The target was restriction endonuclease subunit S from bacteria, possibly a single domain of it.

Target sequence: MKFDIWSFEKKPLPEILSFIVDNRGKTVPTTHSGHILIATNCVRNESLYPSYEKIRYLSEETYQNWFRAHPKPGDILFVCKGTPGRVCMVPDPIDFCIAQDMVALRVNDAKVYNKYLLSVLRSVKIQKQIEQTSVGDVIPHFKKSFFDQLLIPIPSMEIQKIIGDYYFAFSEKIEINKKINDNLVA

Starting binder sequence: MSEKEALLLLLSAVKEEADGEYEEVLEEVKENGIDSDKALEKLQKILNYFIDALLTDVNDTSKR

Predicted structure:
């Protein structure tokens, strides 16, 4: 018998989340220093965590008052606009806010393991579905209303942890090498 | 065989292959000074193989 994750019972993505950090709306006011604000270019499927590129800053007042919510360590960042379906993990500690063209997905720990969910979202099957479902010819957009179309296989928590922990361990080896190279490139 | 046993057999094979390929890339970089971008590209392909092997839809012939 061959293992097939897609043979397990599936649940719509919103059903296995406890919260979605979604601060859509107007462009947030920025400053020359303060809290880090990252945009969609900082999130790539090839990196476990955000890459700080062309970052902007915002004031403490904006940090506290502009946003509906902020991401927390262990959330999954999901790019909704531009190149929808780019995902990465929010690190511990977190030192940034997120821009309006992405969301942070907070798992319900009783239903899904976050490291497992990250691996599934990066799978060929889910990435193809995100691309095919996205709308807009010039700037693709994966609307939040489309999240319920993403059907996530939910094996036992034990199987989820085996897959998620192994994916993360191997990805962390690669991430170390990627950080070294990013620091060397001017 | 149970799903867990099938997963552990698959994981054992995938882990051994992925770890071996990773070490070969690092040795090649160490010995030959391969461009860092090329090394990262090879490492990312190994990770994609790992994901594909563990998260394969066995009934999806369009997976490539």
């Amino acid at each position: 018998m061959k293992f097939d994750i897609w043979s397990f019972e599936k649940k719509p993505l919103p059903e296995i989340l406890s919260f979605i950090v979604d601060n859509r709306g107007k462009t947030v006011p920025t400053t020359h220093s303060g809290h880090i604000l990252i945009a969609t270019n900082c999130v790539r499927n090839e990196s476990l965590y955000p890459s700080y590129e062309k970052i902007r800053y915002l004031s403490e007042e904006t940090y506290q008052n502009w946003f509906r919510a902020h991401p927390k360590p262990g959330d999954i960042l999901f790019v909704c606009k531009g190149t929808p379906g780019r995902v990465c993990m929010v690190p511990d500690p977190i030192d940034f806010c997120i821009a309006q063209d992405m969301v942070a997905l907070r798992v319900n720990d009783a239903k899904v393991y976050n490291k497992y969910l990250l691996s599934v979202l990066r799978s060929v099957k889910i990435q193809k579905q995100i691309e095919q479902t996205s709308v807009g010819d010039v700037i693709p957009h994966f609307k939040k209303s489309f999240f319920d179309q993403l059907l996530i296989p939910i094996p036992s928590m034990e199987i989820q942890k085996i897959i998620g922990d192994y994916y993360f361990a191997f990805s962390e080896k690669i991430e170390i090498n990627k950080k070294i190279n990013d620091n060397l490139v001017a | 065989m149970s799903e867990k046993e099938a997963l552990l057999l698959l994981l054992s094979a995938v882990k051994e292959e992925a770890d071996g390929e990773y070490e070969e890339v690092l040795e090649e970089v160490k010995e030959n000074g391969i461009d860092s971008d090329k090394a990262l590209e090879k490492l990312q392909k190994i990770l994609n193989y790992f994901i594909d092997a563990l998260l394969t839809d066995v009934n999806d012939t369009s997976k490539r």

All structures and binding changes described here were computed, not measured.

## Design 1

The binder's first helix received E to F at position 3 and L to M at 11, and its second helix L to Y at 47 and I to L at 51. The original residues lay against target F8, Y166, Y167/I174 and Y167, respectively. This variant was predicted to bind less well than the starting baseline. No reliable binding arrangement emerged, so the loss could not be traced to any contact or mutation.

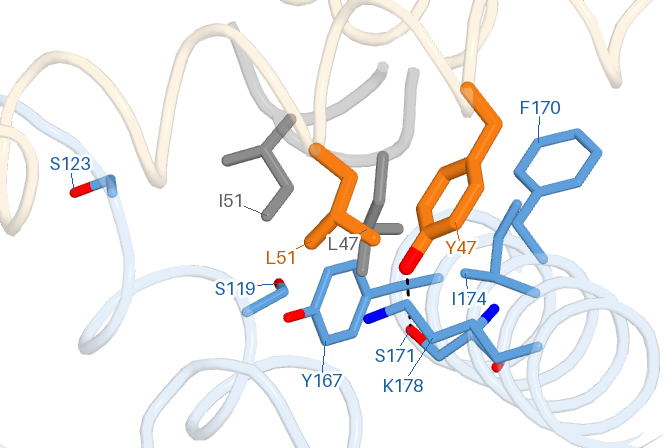
L to Y at position 47 and I to L at 51 near target Y167, F170 and I174, with old side chains gray, new ones orange and target residues blue. Here and below, any dashes link polar atoms that lie close in one sampled model; the text goes by what most predictions agree on, which may be fewer bonds.

## Design 2

The mutations were K to T at position 4, L to E at 10, Y to F at 22 and S to R at 36. Binder K4 had formed a salt bridge with target E158, and L10 had rested on target F3. Y22 had touched target K173 and hydrogen-bonded to N177, while S36 had a backbone hydrogen bond with target N181.

Introduced together, the mutations improved predicted binding and became the baseline. The binder shifted, leaving T4 with only glancing contacts and E10 with no persistent ones. F22 nestled against target F170, K173, I174 and N177, and R36 hydrogen-bonded to the target N177 backbone. The broader aromatic packing may have helped, but no mutation was tested alone.

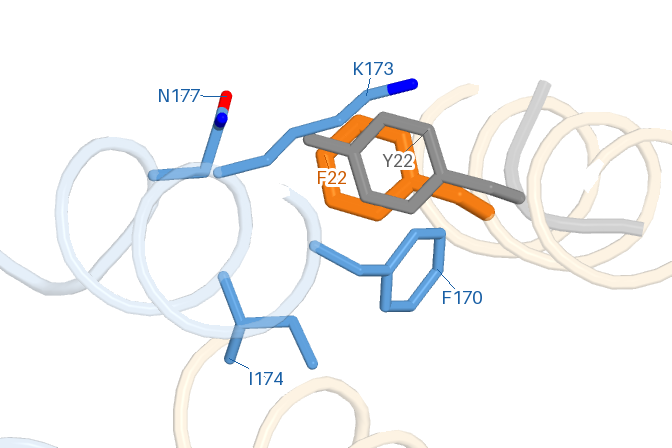
Y to F at position 22 beside target F170, K173, I174 and N177.

## Design 3

This design combined A to E at position 6, K to E at 15 and Q to W at 44. Binder A6 had grazed target M1, and K15 had lain against target Y166. Q44, in the second helix, had touched target E46 and I174 and hydrogen-bonded to Y167 and S171.

Predicted binding came out weaker than for the baseline, which was retained. E6 rested on target M1, and E15 still met target Y166. W44 gave up the glutamine's hydrogen bonds but bonded to the target E46 backbone and covered target E46, S47, L48, S171 and I174. These contacts did not readily explain the decline.

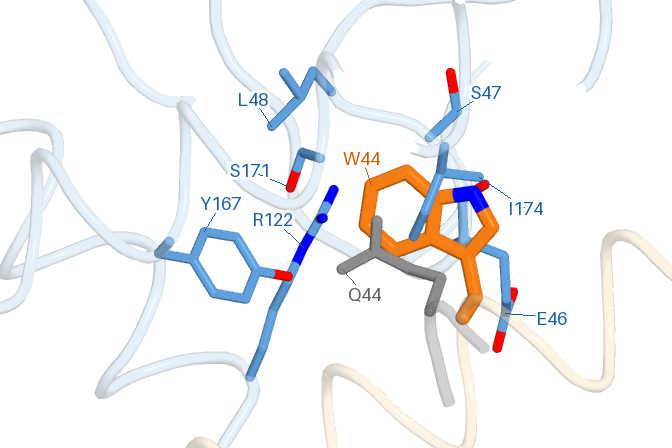
Q to W at position 44 among target E46, S47, L48, S171 and I174.

## Design 4

A to E at position 6 and Q to W at 44 were now combined with D to G at 57. Binder D57, in the C-terminal loop, had only brushed target K2 and F3. The variant was predicted to bind better, and all three mutations were carried forward.

W44 made the same contacts as in design 3, while E6 and G57 lightly touched the target's N-terminus. The contrast between the two designs implicated a cost from E15, a benefit from G57, or both. Glycine's flexibility may have helped the loop fit against the target.

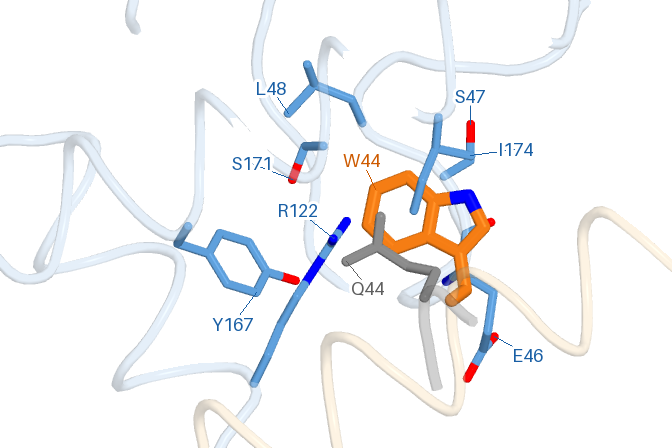
Q to W at position 44 between target E46, S47 and L48 and target S171 and I174.

## Design 5

The sole mutation was D to E at position 52, in the second helix, where aspartate had touched target V124 and hydrogen-bonded to its backbone. It improved predicted binding and joined the baseline. E52 kept those interactions and also reached target S123. The extra methylene probably let the carboxylate meet the backbone more comfortably.

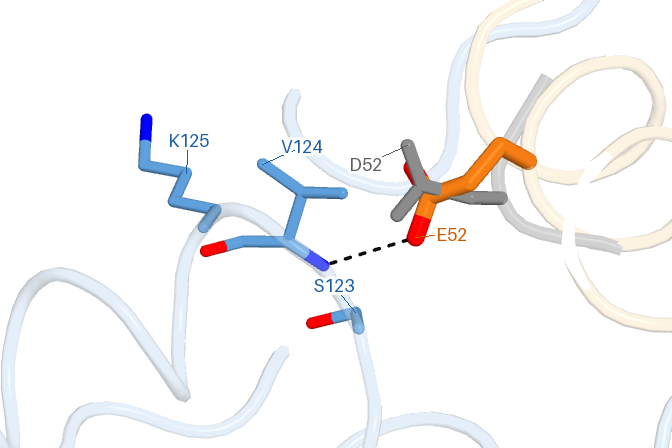
D to E at position 52 near target S123, V124 and K125.

## Design 6

A to S at position 18 altered a first-helix residue that had sat against target F170. With this mutation, predicted binding came out stronger, and the baseline was updated. S18 preserved that contact and added a hydrogen bond to target Y166. Serine apparently supplied a polar partner for the tyrosine while remaining small enough to fit. Elsewhere, binder E6 gained a hydrogen bond to the target F3 backbone.

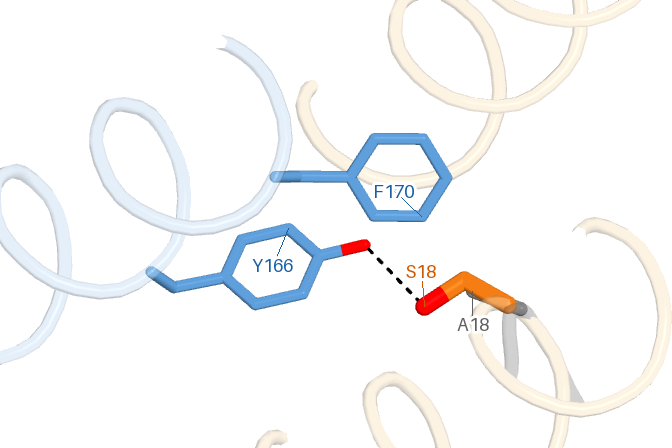
A to S at position 18 beside target Y166 and F170.

## Design 7

The first helix received L to K at position 8, L to I at 11, V to I at 14 and F to Y at 22. Binder L8 had contacted target I162, L11 and V14 had contacted target Y166, and F22 had lain across target F170, K173, I174 and N177.

This variant was predicted to bind about as well as the baseline and was not adopted. K8 still touched target I162 and formed a salt bridge with E158, and both isoleucines stayed on target Y166. Y22 hydrogen-bonded to target N177 and the K173 backbone but lost I174. The new polar bonds may have merely repaid the cost of shedding water.

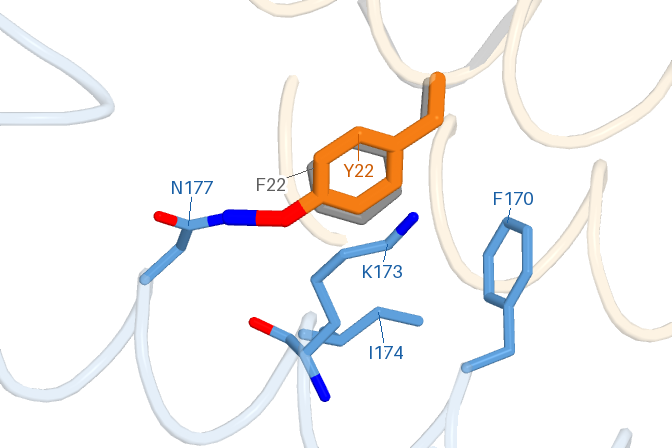
F to Y at position 22 near target F170, K173, I174 and N177.

## Design 8

T to N at position 56 changed the end of the second helix, where threonine had skimmed target K2, F3, D4 and W6. The mutation had essentially no effect on predicted binding, and the baseline stood. N56 hydrogen-bonded to target W6, a bond that perhaps offered little advantage over one to water.

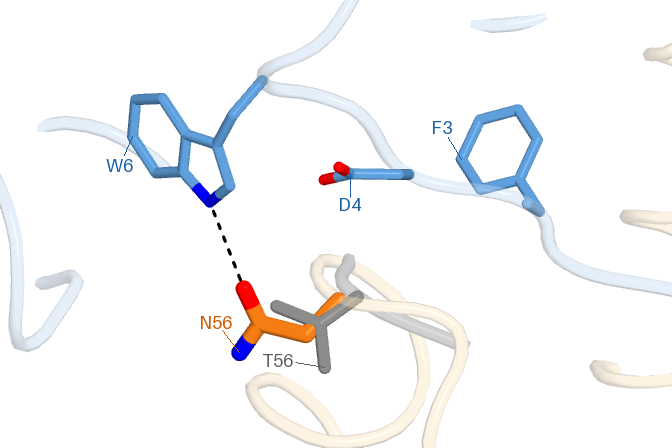
T to N at position 56 near target F3, D4 and W6.

## Design 9

The mutations were E to K at position 3, L to P at 26, V to I at 29 and R to K at 36. Binder E3 and L26 had rested on target F8 and N177, respectively, and V29 had grazed target V185. R36 had lain against target D182 and the like-charged K178.

Predicted binding came out much weaker than for the baseline, and the set was discarded. K3 stayed on target F8 and K36 formed a salt bridge with target D182, but P26 scarcely reached target N177 and I29 had no lasting contact. Proline was a plausible cause, since it lacks the backbone amide hydrogen that a helix needs.

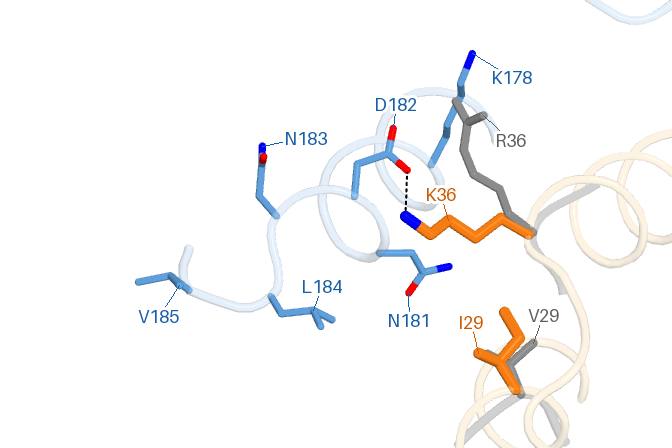
R to K at position 36 and V to I at 29 near target K178, D182 and V185.

## Design 10

This design combined R to N at position 36, W to E at 44, L to M at 47 and G to D at 57. Binder R36 had touched target K178 and D182, and W44 had spanned the target's E46 loop and I174. L47 had contacted target Y166, Y167, F170 and S171, and G57 had a backbone hydrogen bond with target F3.

The variant was predicted to bind far worse and was dropped. No dependable complex was obtained. Replacing a large ring with a negative charge near target E46 may have been costly, though the other mutations could also have contributed.

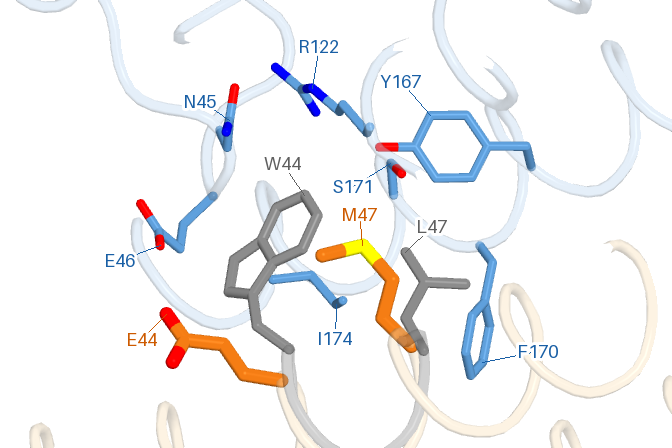
W to E at position 44 and L to M at 47 near target E46, Y167, F170 and I174.

## Design 11

The mutations were L to V at position 7, V to F at 14 and I to F at 51. Binder L7 had filled a hydrophobic patch of target F3, I159, I162 and I163. V14 had touched target Y166, and I51 target S119 and Y167.

Together they severely impaired predicted binding and were not kept. The shorter V7 lost target I163, and F14 hardly met target Y166. F51 added contacts with both of those target residues, but binder L54 and L55 lost target I163. Side-chain size therefore seemed to matter even among hydrophobic residues.

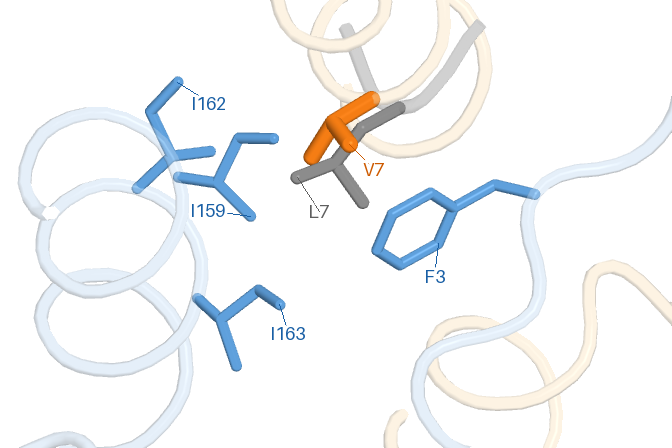
L to V at position 7 against target F3, I159, I162 and I163.

## Design 12

L to R at position 11 replaced a first-helix residue that had lain against target Y166. With this mutation alone, predicted binding came out far weaker, so leucine was retained. The binder adopted a different pose, in which R11 formed a salt bridge with target E158. The long, charged side chain was probably incompatible with a site suited to hydrophobic packing.

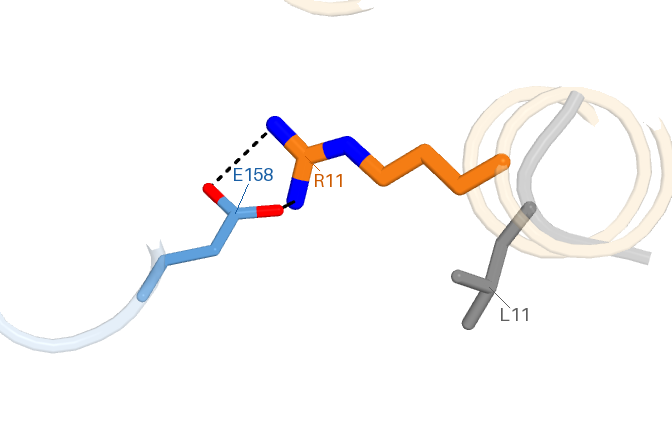
L to R at position 11 with target E158, the old binder overlaid on the new pose.

## Design 13

R to Q at position 64 changed the binder's last residue, which had no persistent target contact. The variant was predicted to bind about equally well, and the baseline stood. Q64 likewise made no lasting contact, suggesting that the tip of the tail contributed little.

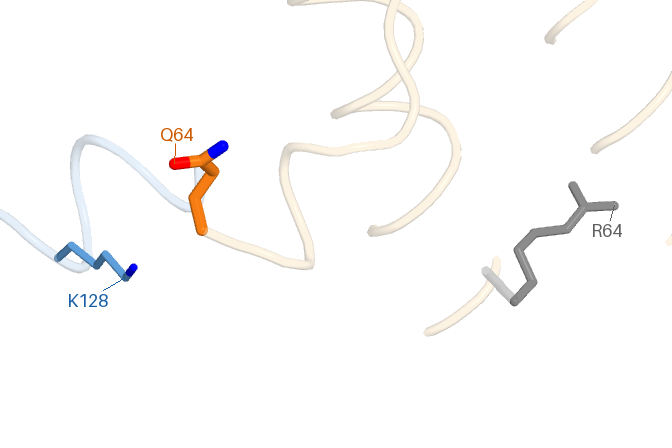
R to Q at position 64 with target K128, the old binder overlaid on the new pose.

## Design 14

The mutations were E to R at position 6, L to K at 40, W to R at 44 and I to Q at 51. Binder E6 had touched target M1 and bonded to the F3 backbone, while L40 had rested on target K178. W44 had spanned the target's E46 loop and I174, and I51 had contacted target S119 and Y167.

In combination they greatly impaired predicted binding and were discarded. K40 gained a salt bridge with target D182, and Q51 bonded to the target S119 backbone. However, R6 lost its hydrogen bond, R44 made no stable contact, and binder S18 no longer bonded to target Y166. The new polar interactions apparently could not offset these losses.

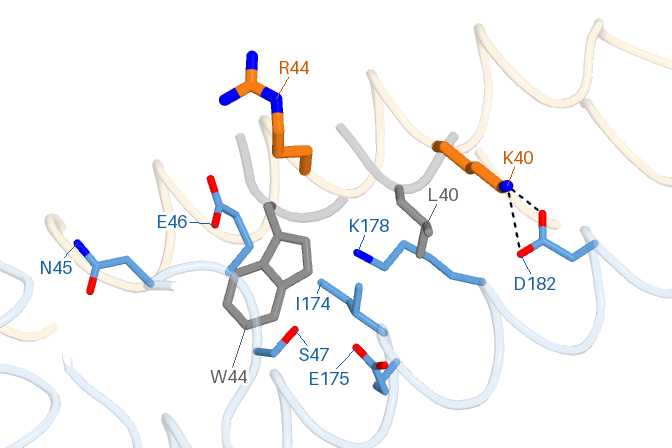
W to R at position 44 and L to K at 40 near target E46, I174, K178 and D182.

## Design 15

R to K at position 36 was tested alone, at the site where arginine had touched target K178 and D182. Predicted binding came out about equal to the baseline, which was kept. K36 formed a salt bridge with target D182, and either basic residue seemed acceptable. The decline in design 9 thus probably arose from its other mutations.

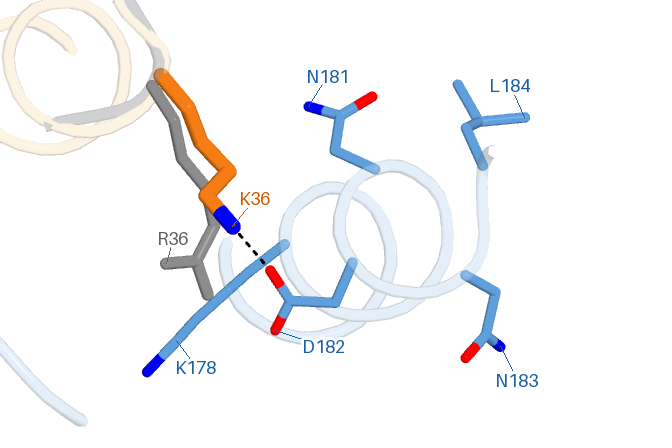
R to K at position 36 near target K178 and D182.

## Final design and target preferences

Design 6 was the best overall, with a confidently modelled interface and predicted binding far stronger than at the start. It carried T4, E6, E10, S18, F22, R36, W44, E52 and G57.

Final binder sequence: MSETEELLLELSAVKEESDGEFEEVLEEVKENGIDRDKALEKLWKILNYFIEALLTGVNDTSKR

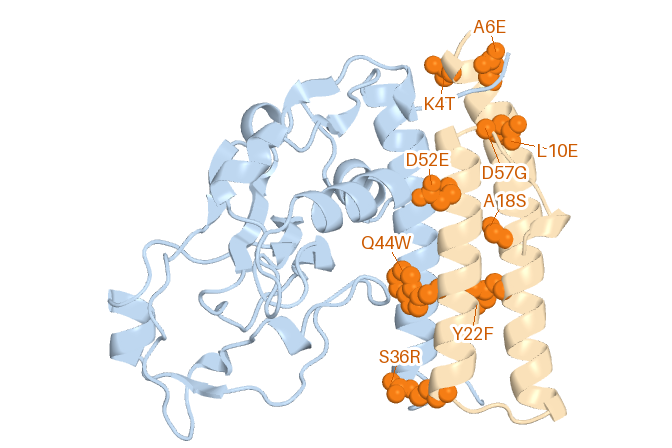
The whole final complex, with the target pale blue, the binder pale orange and side chains differing from the start as orange spheres.

The predictions favored hydrophobic packing along the target helix running from I159 to I174. Binder L7 lay against target F3, I159, I162 and I163, L11 and V14 against target Y166, and F22 against target F170 and I174. From the second helix, L47 and I51 met target Y167, L54 and L55 met target I163, and the large W44 reached the target's E46 loop. Support for most of these choices came from contacts and grouped mutations.

The clearest individual predicted gains came from modest polar changes: a small hydroxyl at binder position 18 for target Y166, and glutamate at 52 for the target V124 backbone. The best design also had glycine at 57 against the target F3 backbone, and position 36 accepted arginine or lysine.

The predictions argued against arginine at binder position 11. Less directly, they disfavored charged replacements for W44, proline within the first helix, and the combined resizing of residues 7, 14 and 51. An added salt bridge or hydrogen bond did not reliably improve predicted binding, particularly where existing packing was lost.